The starting design is a nanobody set against UPF0248 protein A7316_03630 from unclassified Candidatus Altiarchaeales, and the sequence shown may be just one domain of that protein. Every structure here is computed, and every effect on binding is a model's prediction rather than a measurement.

Target: MGKIDFEKEVMEKDALNRIMWDPKLNPDDFEICYADRSELKRVNFSDIRVDGDFMVMGDKIIPVHRIRKIIRKGRVVWDKRRV

Starting design: QVQLQESGGGLVQAGDSLRLSCAASGRTFSIKKMGWFRQAPGKEREFVAGIARSSGLTHYADFVKGRFTISRDNVKNTVYLQMNSLKPEDTAVYYCAAKLSNTGSVGPEAWDYWGQGTQVTVSS

The predicted pose of the binder on its target:
């Protein structure tokens, strides 16, 4: 059982970039949890476009720094509060 | 089913800039990533830069980070490679490539379609 460790990715955008370009990863396995007002929301990574410091998801535009957790195959692999 | 056409190569002096273009045609909706490779005589083809179609996230080989910038024009189905501060060791044939898989592999074997290449020559 391989374990993927994102703890060294301090910036949210660096973590997103690793999902897309790490040869051991498949972006389709990932979900992003982000803060939207006072709720945590969840989106498939495959549904996100990144434009500068923003995530674009349909008609929503959310700052990347609002990402709270990254989930791979149902397990949290990055958590903003674990810095 | 996907055709790639590079342009913009040429002969320049060390320190100059050059911008390569790659236009994709055909079944472009199937493309997940586009990128640039280069090959100098007697060397293996090596990854230079890539961009993911949906996310827009980019990746660069260590040797070109900071000097080269990959970008795209979604309307024209075109990617660009802006090459600044060129060095003689950047001399190579530059190839555009397209990948139908979202996986992170950047080796040449992971890329499905290739352009014919454009020569970049940097004199000292």
């Amino acid at each position: 059982m391989g374990k993927i460790d994102f703890e060294k990715e301090v910036m949210e955008k660096d973590a997103l970039n690793r999902i897309m370009w790490d040869p051991k990863l498949n972006p389709d396995d990932f979900e992003i949890c982000y803060a939207d007002r006072s709720e945590l929301k969840r989106v498939n990574f495959s549904d996100i476009r990144v434009d500068g410091d923003f995530m674009v998801m349909g008609d929503k535009i959310i700052p990347v720094h609002r990402i709270r957790k990254i989930i791979r195959k149902g397990r949290v692999v990055w958590d903003k509060r674990r810095v | 089913q996907v055709q790639l056409q590079e342009s913009g190569g040429g002969l320049v002096q060390a320190g100059d800039s050059l911008r390569l273009s790659c236009a994709a045609s055909g079944r472009t909706f199937s493309i997940k990533k586009m990128g640039w490779f280069r090959q100098a005589p007697g060397k293996e083809r090596e990854f230079v830069a890539g961009i993911a179609r949906s996310s827009g996230l980019t990746h660069y080989a260590d040797f070109v980070k900071g000097r080269f910038t990959i970008s795209r024009d979604n309307v024209k189905n075109t990617v660009y490679l802006q090459m600044n501060s060129l060095k003689p060791e950047d001399t190579a044939v530059y190839y555009c490539a397209a990948k139908l898989s979202n996986t992170g592999s950047v080796g040449p074997e992971a890329w499905d379609y290739w352009g014919q290449g454009t020569q970049v020559t940097v004199s000292s």

Residues are numbered sequentially along each chain, without an antibody numbering scheme. The nanobody gathers around a target helix carrying L16, N17, M20 and W21. Its K33, in CDR1, lies against M20 and W21 and hydrogen bonds to the M20 backbone.

In CDR2, the binder's A52 meets target M20, and H59 meets W21. L57 sits among the target's L16, M20, F45 and V50, while the backbones of binder S55, L57 and T58 hydrogen bond to target V50, W21 and N17, respectively. From CDR3, N102 rests on target P27 and V106 on W21.

Each mutant is built on the current lead, at first the starting design, and compared with it. Mutations carry forward only when the mutant takes the lead.

Does H59N+G104A compromise binding?

Result: Yes, predicted binding is severely compromised, and the model cannot place the nanobody reliably. H59N removes a ring that lies against target W21. G104A adds a methyl group where CDR3 skims the target's M20 to P23 and L25. Lost ring contact or a crowded loop could be responsible, but the pair cannot tell us which.

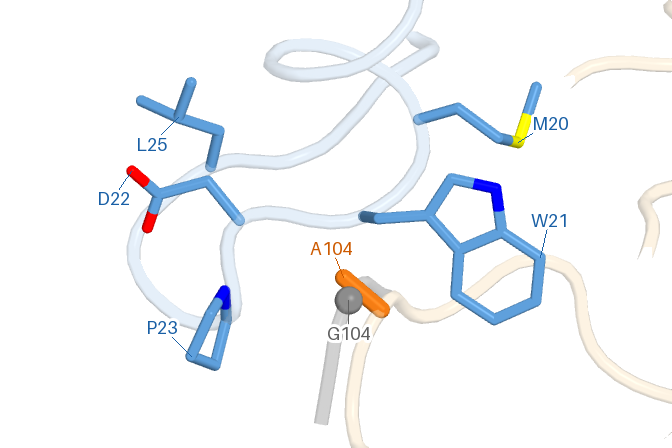
G104A near target M20, W21, D22, P23 and L25, with the old side chain gray, the new one orange and target residues blue. Throughout, dashed lines are the polar contacts of just the one model drawn; the discussion ignores those that don't recur across predictions.

What is the expected affinity change for S105Y?

Result: A predicted increase, so this mutant becomes the current lead. The serine in CDR3 only grazes target P23, whereas tyrosine rests against it. Aromatic faces pair well with proline rings, which plausibly explains the gain.

In this lead, neighboring binder residues are engaged too: N102 hydrogen bonds to target D28, T103 lies against N26, and G104 shares a backbone hydrogen bond with L25.

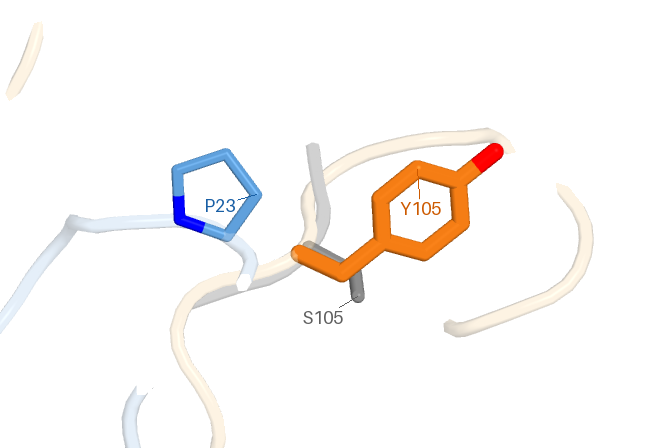
S105Y beside target P23.

What verdict would you give S54M+T103Y?

Result: Neutral; predicted binding is about flat, and neither mutation is kept. In CDR2, methionine brushes target S46, I48 and R49 as lightly as serine does. In CDR3, tyrosine gives up threonine's contact with N26, but leans on L25 and hydrogen bonds to the P23 backbone. This may be an even trade, though the two mutations could also offset each other.

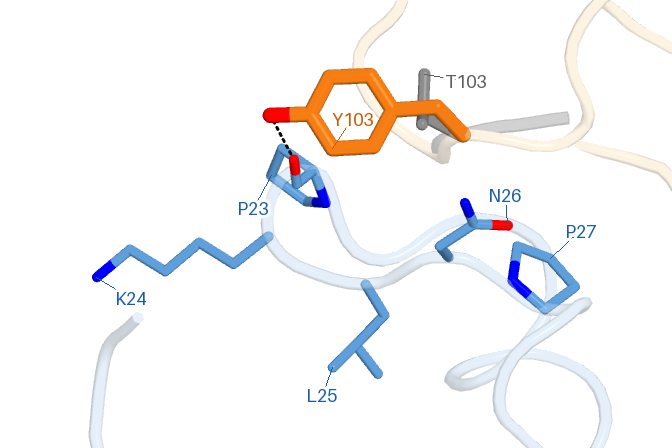
T103Y along the target stretch from P23 to P27.

Should we worry that L57I+Y105W might wreck binding?

Result: Yes, binding is predicted to worsen sharply, with no dependable bound arrangement. The lead's L57 fits among target L16, M20 and V50, and isoleucine branches closer to the backbone, which could spoil that fit. Tryptophan is bulkier than the tyrosine resting on P23. Both swaps look conservative, and we cannot assign the loss to either.

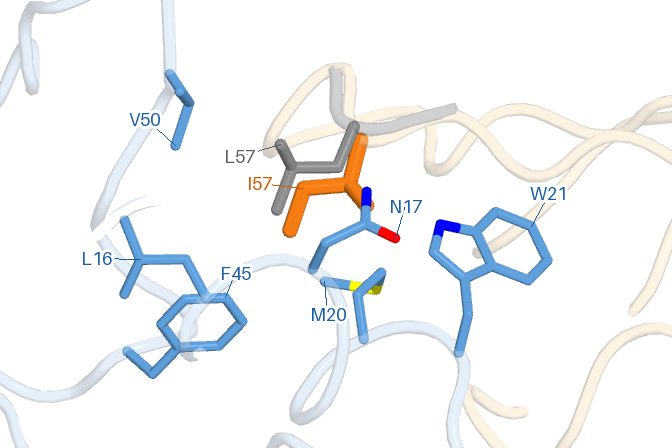
L57I laid onto the earlier design's pose, among target L16, N17, M20, W21, F45 and V50.

Would N102D make a stronger or a weaker candidate?

Result: Much weaker, by prediction. The binder's asparagine rests on target P27 and hydrogen bonds to D28; aspartate does neither and only grazes M20. The likely reason is that a hydrogen bond donor has become a negative charge facing another negative charge. The T103 contact with N26 and the G104 bond to L25 also disappear, and a gained contact between binder L57 and target F45 does not compensate.

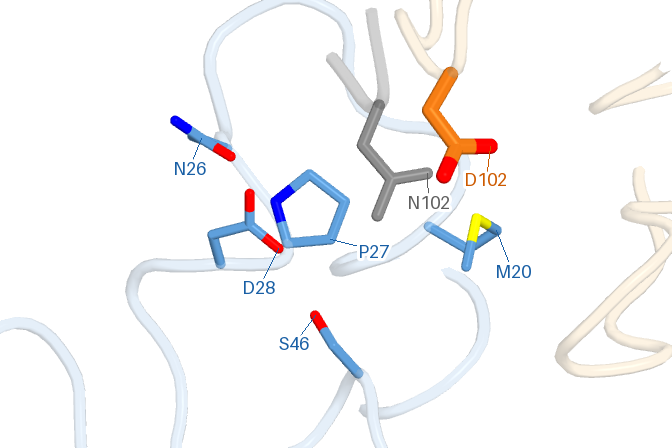
N102D with target M20, N26, P27, D28 and S46.

Is the interaction likely to be reinforced by H59W?

Result: No, it is predicted to be badly undermined. Both histidine and tryptophan lie against target W21, so the contacts do not explain the drop. Perhaps the larger ring fits poorly at a residue that the binder's K33 and V106 also touch.

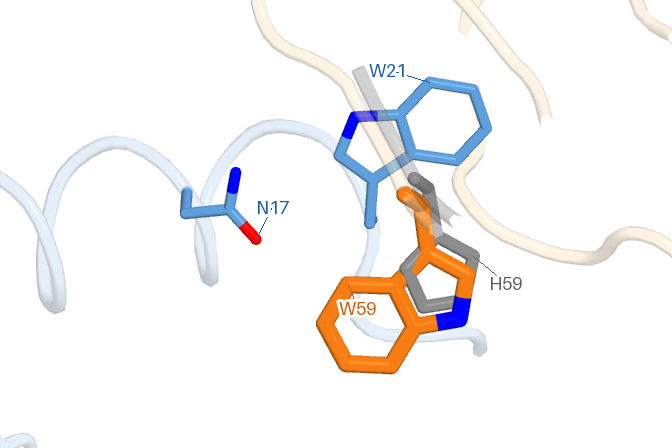
H59W beside target N17 and W21.

Does T58Q compromise binding?

Result: No, predicted binding is intact, and the current lead stays. This CDR2 position hydrogen bonds to target N17 through its backbone, which glutamine does just as threonine does. That probably explains why the side chain can change with so little effect.

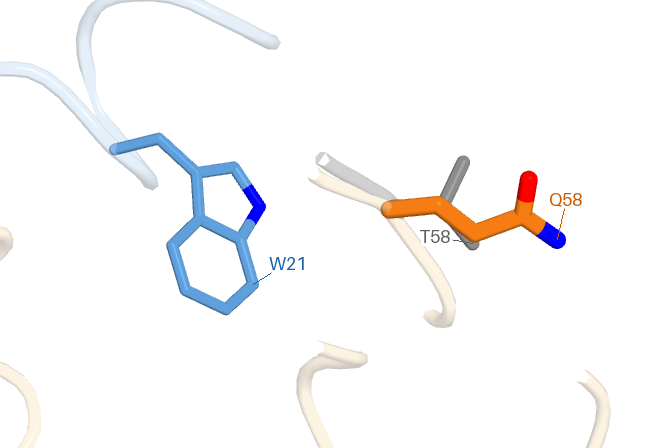
T58Q near target W21.

What affinity change would you expect from G104P+Y105F?

Result: A large predicted decrease, and the model finds no trustworthy placement. The lead's G104 makes a backbone hydrogen bond with target L25. Proline has no backbone NH to donate and restricts the loop's shape, so it is a natural suspect. Phenylalanine retains the kind of ring that meets P23 but lacks the hydroxyl, and its share of the loss is unknown.

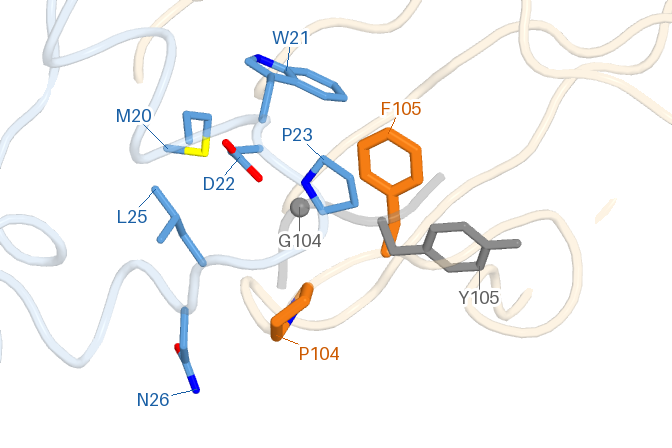
G104P+Y105F along target M20 to P23, L25 and N26.

What is your verdict on Y105G?

Result: Unfavorable; predicted binding goes down. Without the ring, this position hardly reaches target P23. The binder also loses the T58 bond to N17, the N102 bond to D28 and the T103 contact with N26, although L57 picks up a contact with N17. Tyrosine therefore seems to help seat the loop as well as cover the proline.

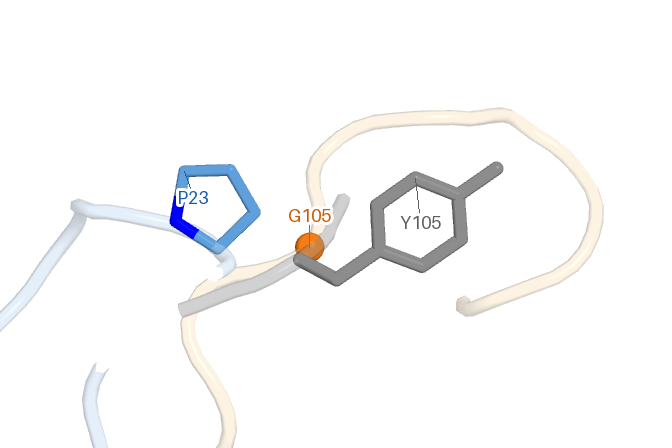
Y105G beside target P23.

Is there reason to fear that S54R will wreck binding?

Result: No, it is predicted to leave binding about where it is, and it is not carried forward. Serine skims target S46, I48 and R49, and arginine merely adds a glancing approach to D47. Opposite charges are near each other, but no salt bridge appears.

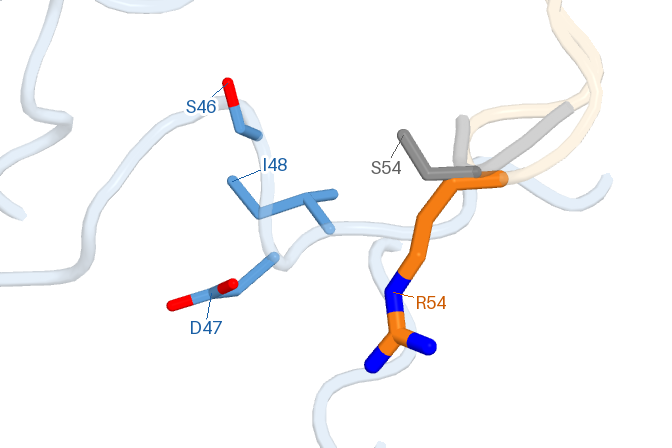
S54R near target S46, D47 and I48.

Is T103G a stronger or a weaker candidate?

Result: Far weaker, the model predicts. Threonine lies against target N26, whereas glycine only brushes L25, N26 and P27. Binder V106 also loses its contact with W21, while the framework's F47 gains one. Since the mutant with tyrosine at 103 holds level, the need may be for a side chain that supports the loop, especially as this mutation puts two flexible glycines in a row.

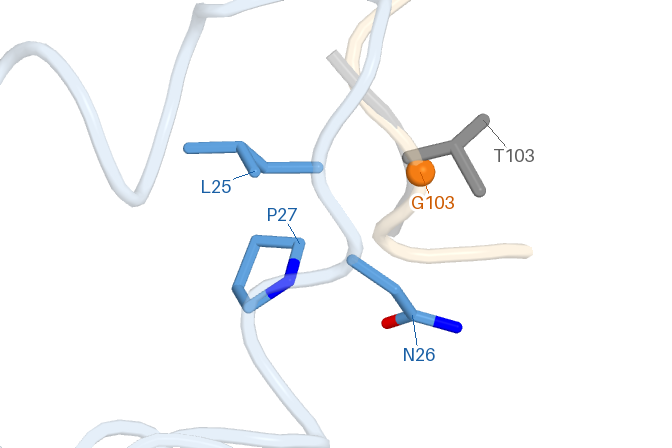
T103G beside target L25, N26 and P27.

Is H59E+Y105M likely to reinforce the interaction?

Result: No, the prediction is a much weaker interaction. Glutamate still meets target W21, but sets a negative charge against an aromatic surface. Methionine only grazes P23, and the binder's T103 contact with N26 and G104 bond to L25 are lost. Each mutation removes a ring from the interface, and either could contribute.

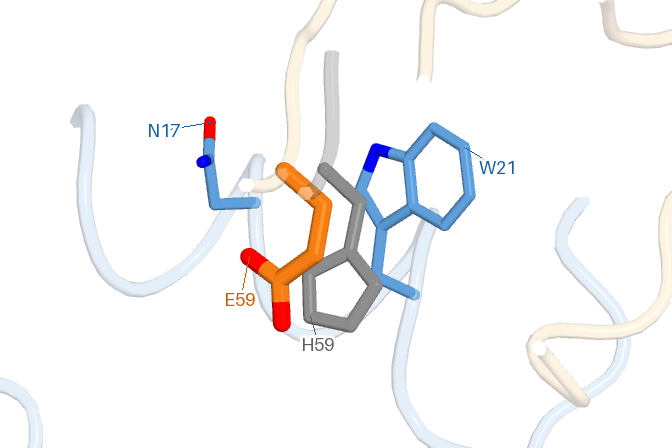
H59E near target N17 and W21.

Does T58R compromise binding?

Result: No, predicted binding is essentially unchanged, so the current lead keeps its threonine. The backbone hydrogen bond to target N17 survives, as it does with glutamine. Even a long, charged side chain seems acceptable here while that bond holds.

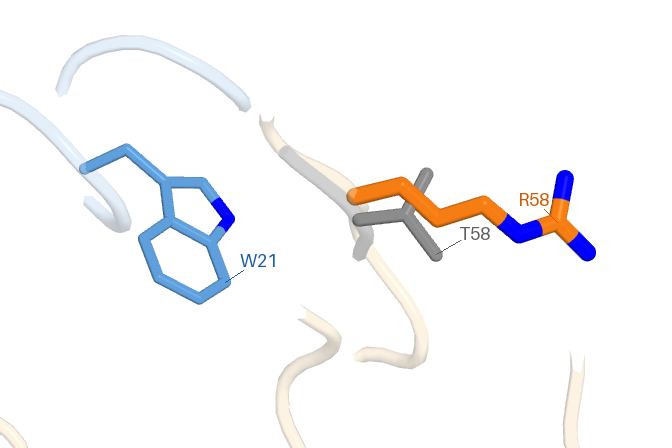
T58R near target W21.

Which way is affinity expected to move with V106L?

Result: Down, according to the prediction. Valine and leucine both rest on target W21 from CDR3, so the contacts offer no clear explanation. Leucine's extra length may fit less well, echoing the enlargement from histidine to tryptophan at binder position 59.

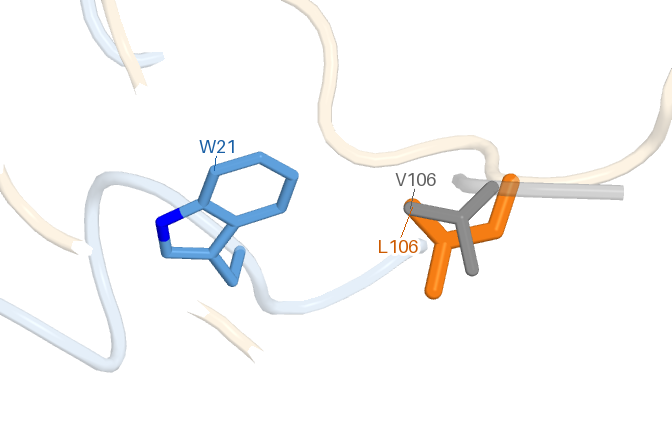
V106L beside target W21.

How would you judge S54D+T58N?

Result: Very unfavorable; predicted binding falls steeply. Aspartate remains in only slight contact with target I48 and R49. With asparagine at 58, the backbone bond to N17 is gone, leaving glancing contact with N17 and W21. Over in CDR3, T103 loses its contact with N26 and G104 its bond to L25. The whole nanobody may have shifted, and neither mutation can be singled out.

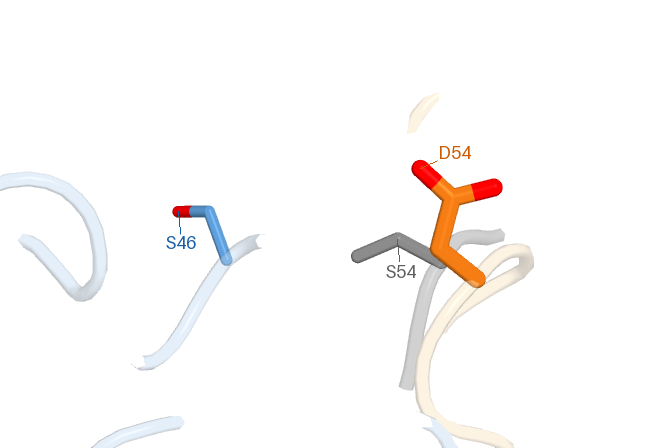
S54D near target S46.

Should S54E+Y105H make us worry about binding?

Result: Yes, binding is predicted to be much worse. Glutamate only brushes target R49, with no salt bridge. Histidine keeps the contact with P23, yet the T103 contact with N26 and the G104 bond to L25 are again lost. A smaller, more polar ring may support the loop less well. Alternatively, an acid at 54 may be unwelcome near target D47, but both acids come with a second mutation.

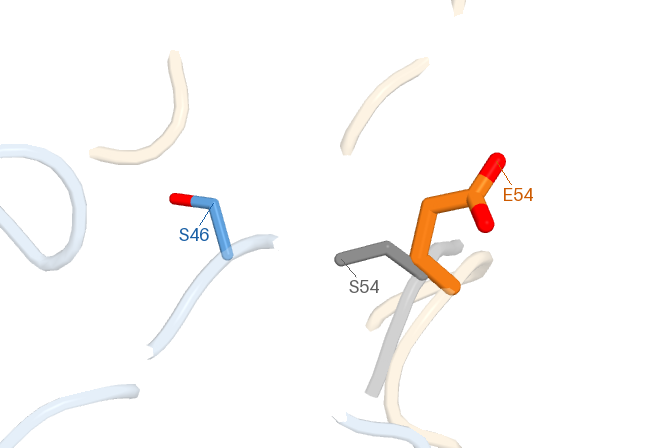
S54E near target S46.

Would I51F+S54V be a stronger or a weaker candidate?

Result: Stronger, by prediction, and both mutations enter the current lead. Binder position 51 only grazes target W21 before and after, and valine at 54 skims S46, I48 and R49 as serine does. The contacts do not account for the gain. The new side chains might steady CDR2, but neither is tested alone.

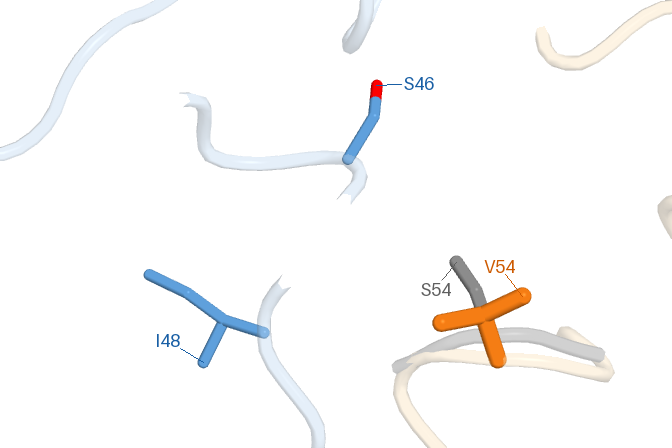
S54V near target S46 and I48.

Is the interaction likely to be reinforced by L57P?

Result: No, it is predicted to be severely undermined, with no reliable placement on the target. Leucine contributes both a side chain among target L16, M20 and V50 and a backbone hydrogen bond to W21. Proline shortens that hydrophobic reach and constrains the backbone, so it probably disturbs both roles.

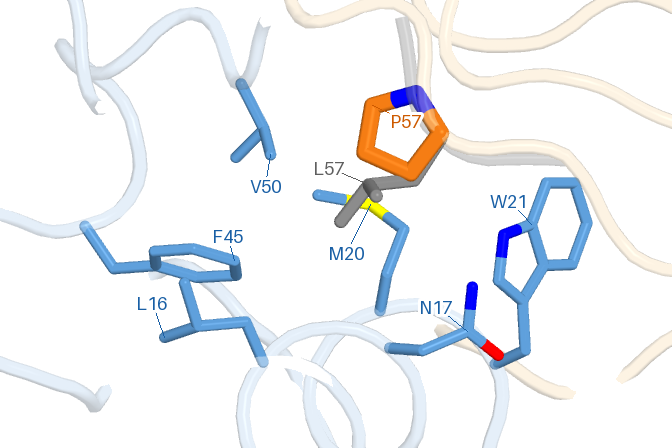
L57P laid onto the earlier design's pose, among target L16, N17, M20, W21, F45 and V50.

The best design overall is I51F+S54V+S105Y. It is predicted to bind far better than the starting design, and its interface is modelled with confidence.

Final design: QVQLQESGGGLVQAGDSLRLSCAASGRTFSIKKMGWFRQAPGKEREFVAGFARVSGLTHYADFVKGRFTISRDNVKNTVYLQMNSLKPEDTAVYYCAAKLSNTGYVGPEAWDYWGQGTQVTVSS

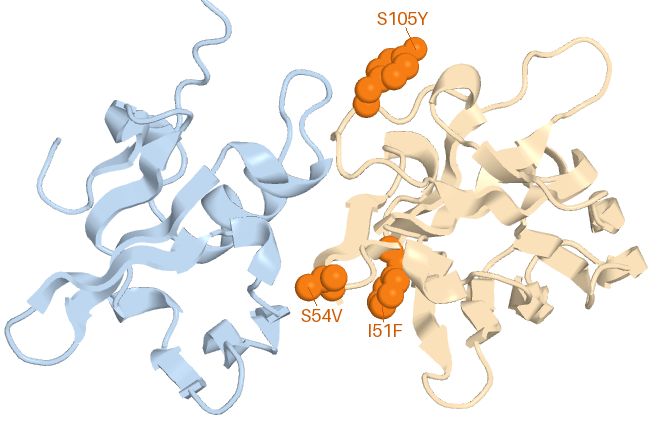
The whole final complex, with the target pale blue, the binder pale orange and side chains that differ from the start as orange spheres.

So what does this target want from a binder? The predictions favor a close fit around its M20 and W21, supplied by the binder's K33 and A52, both untested, together with H59 and V106. They also favor leucine at 57 for the hydrophobic patch of target L16, M20 and V50, flanked by backbone hydrogen bonds from binder 55 and 58.

Along the target's P23 to D28, the predictions favor a CDR3 with a neutral hydrogen bond donor at 102, a supporting side chain such as threonine at 103, glycine at 104 and tyrosine at 105. Position 58 accepts glutamine or arginine and 54 accepts arginine, while F51 and V54 are favored as a pair.

The predictions argue against an acid facing target D28, larger side chains at binder 59 or 106, proline at 57, and glycine at 103 or 105. Replacing G104, or putting an acid at 54, also looks risky, though that evidence comes only from double mutants.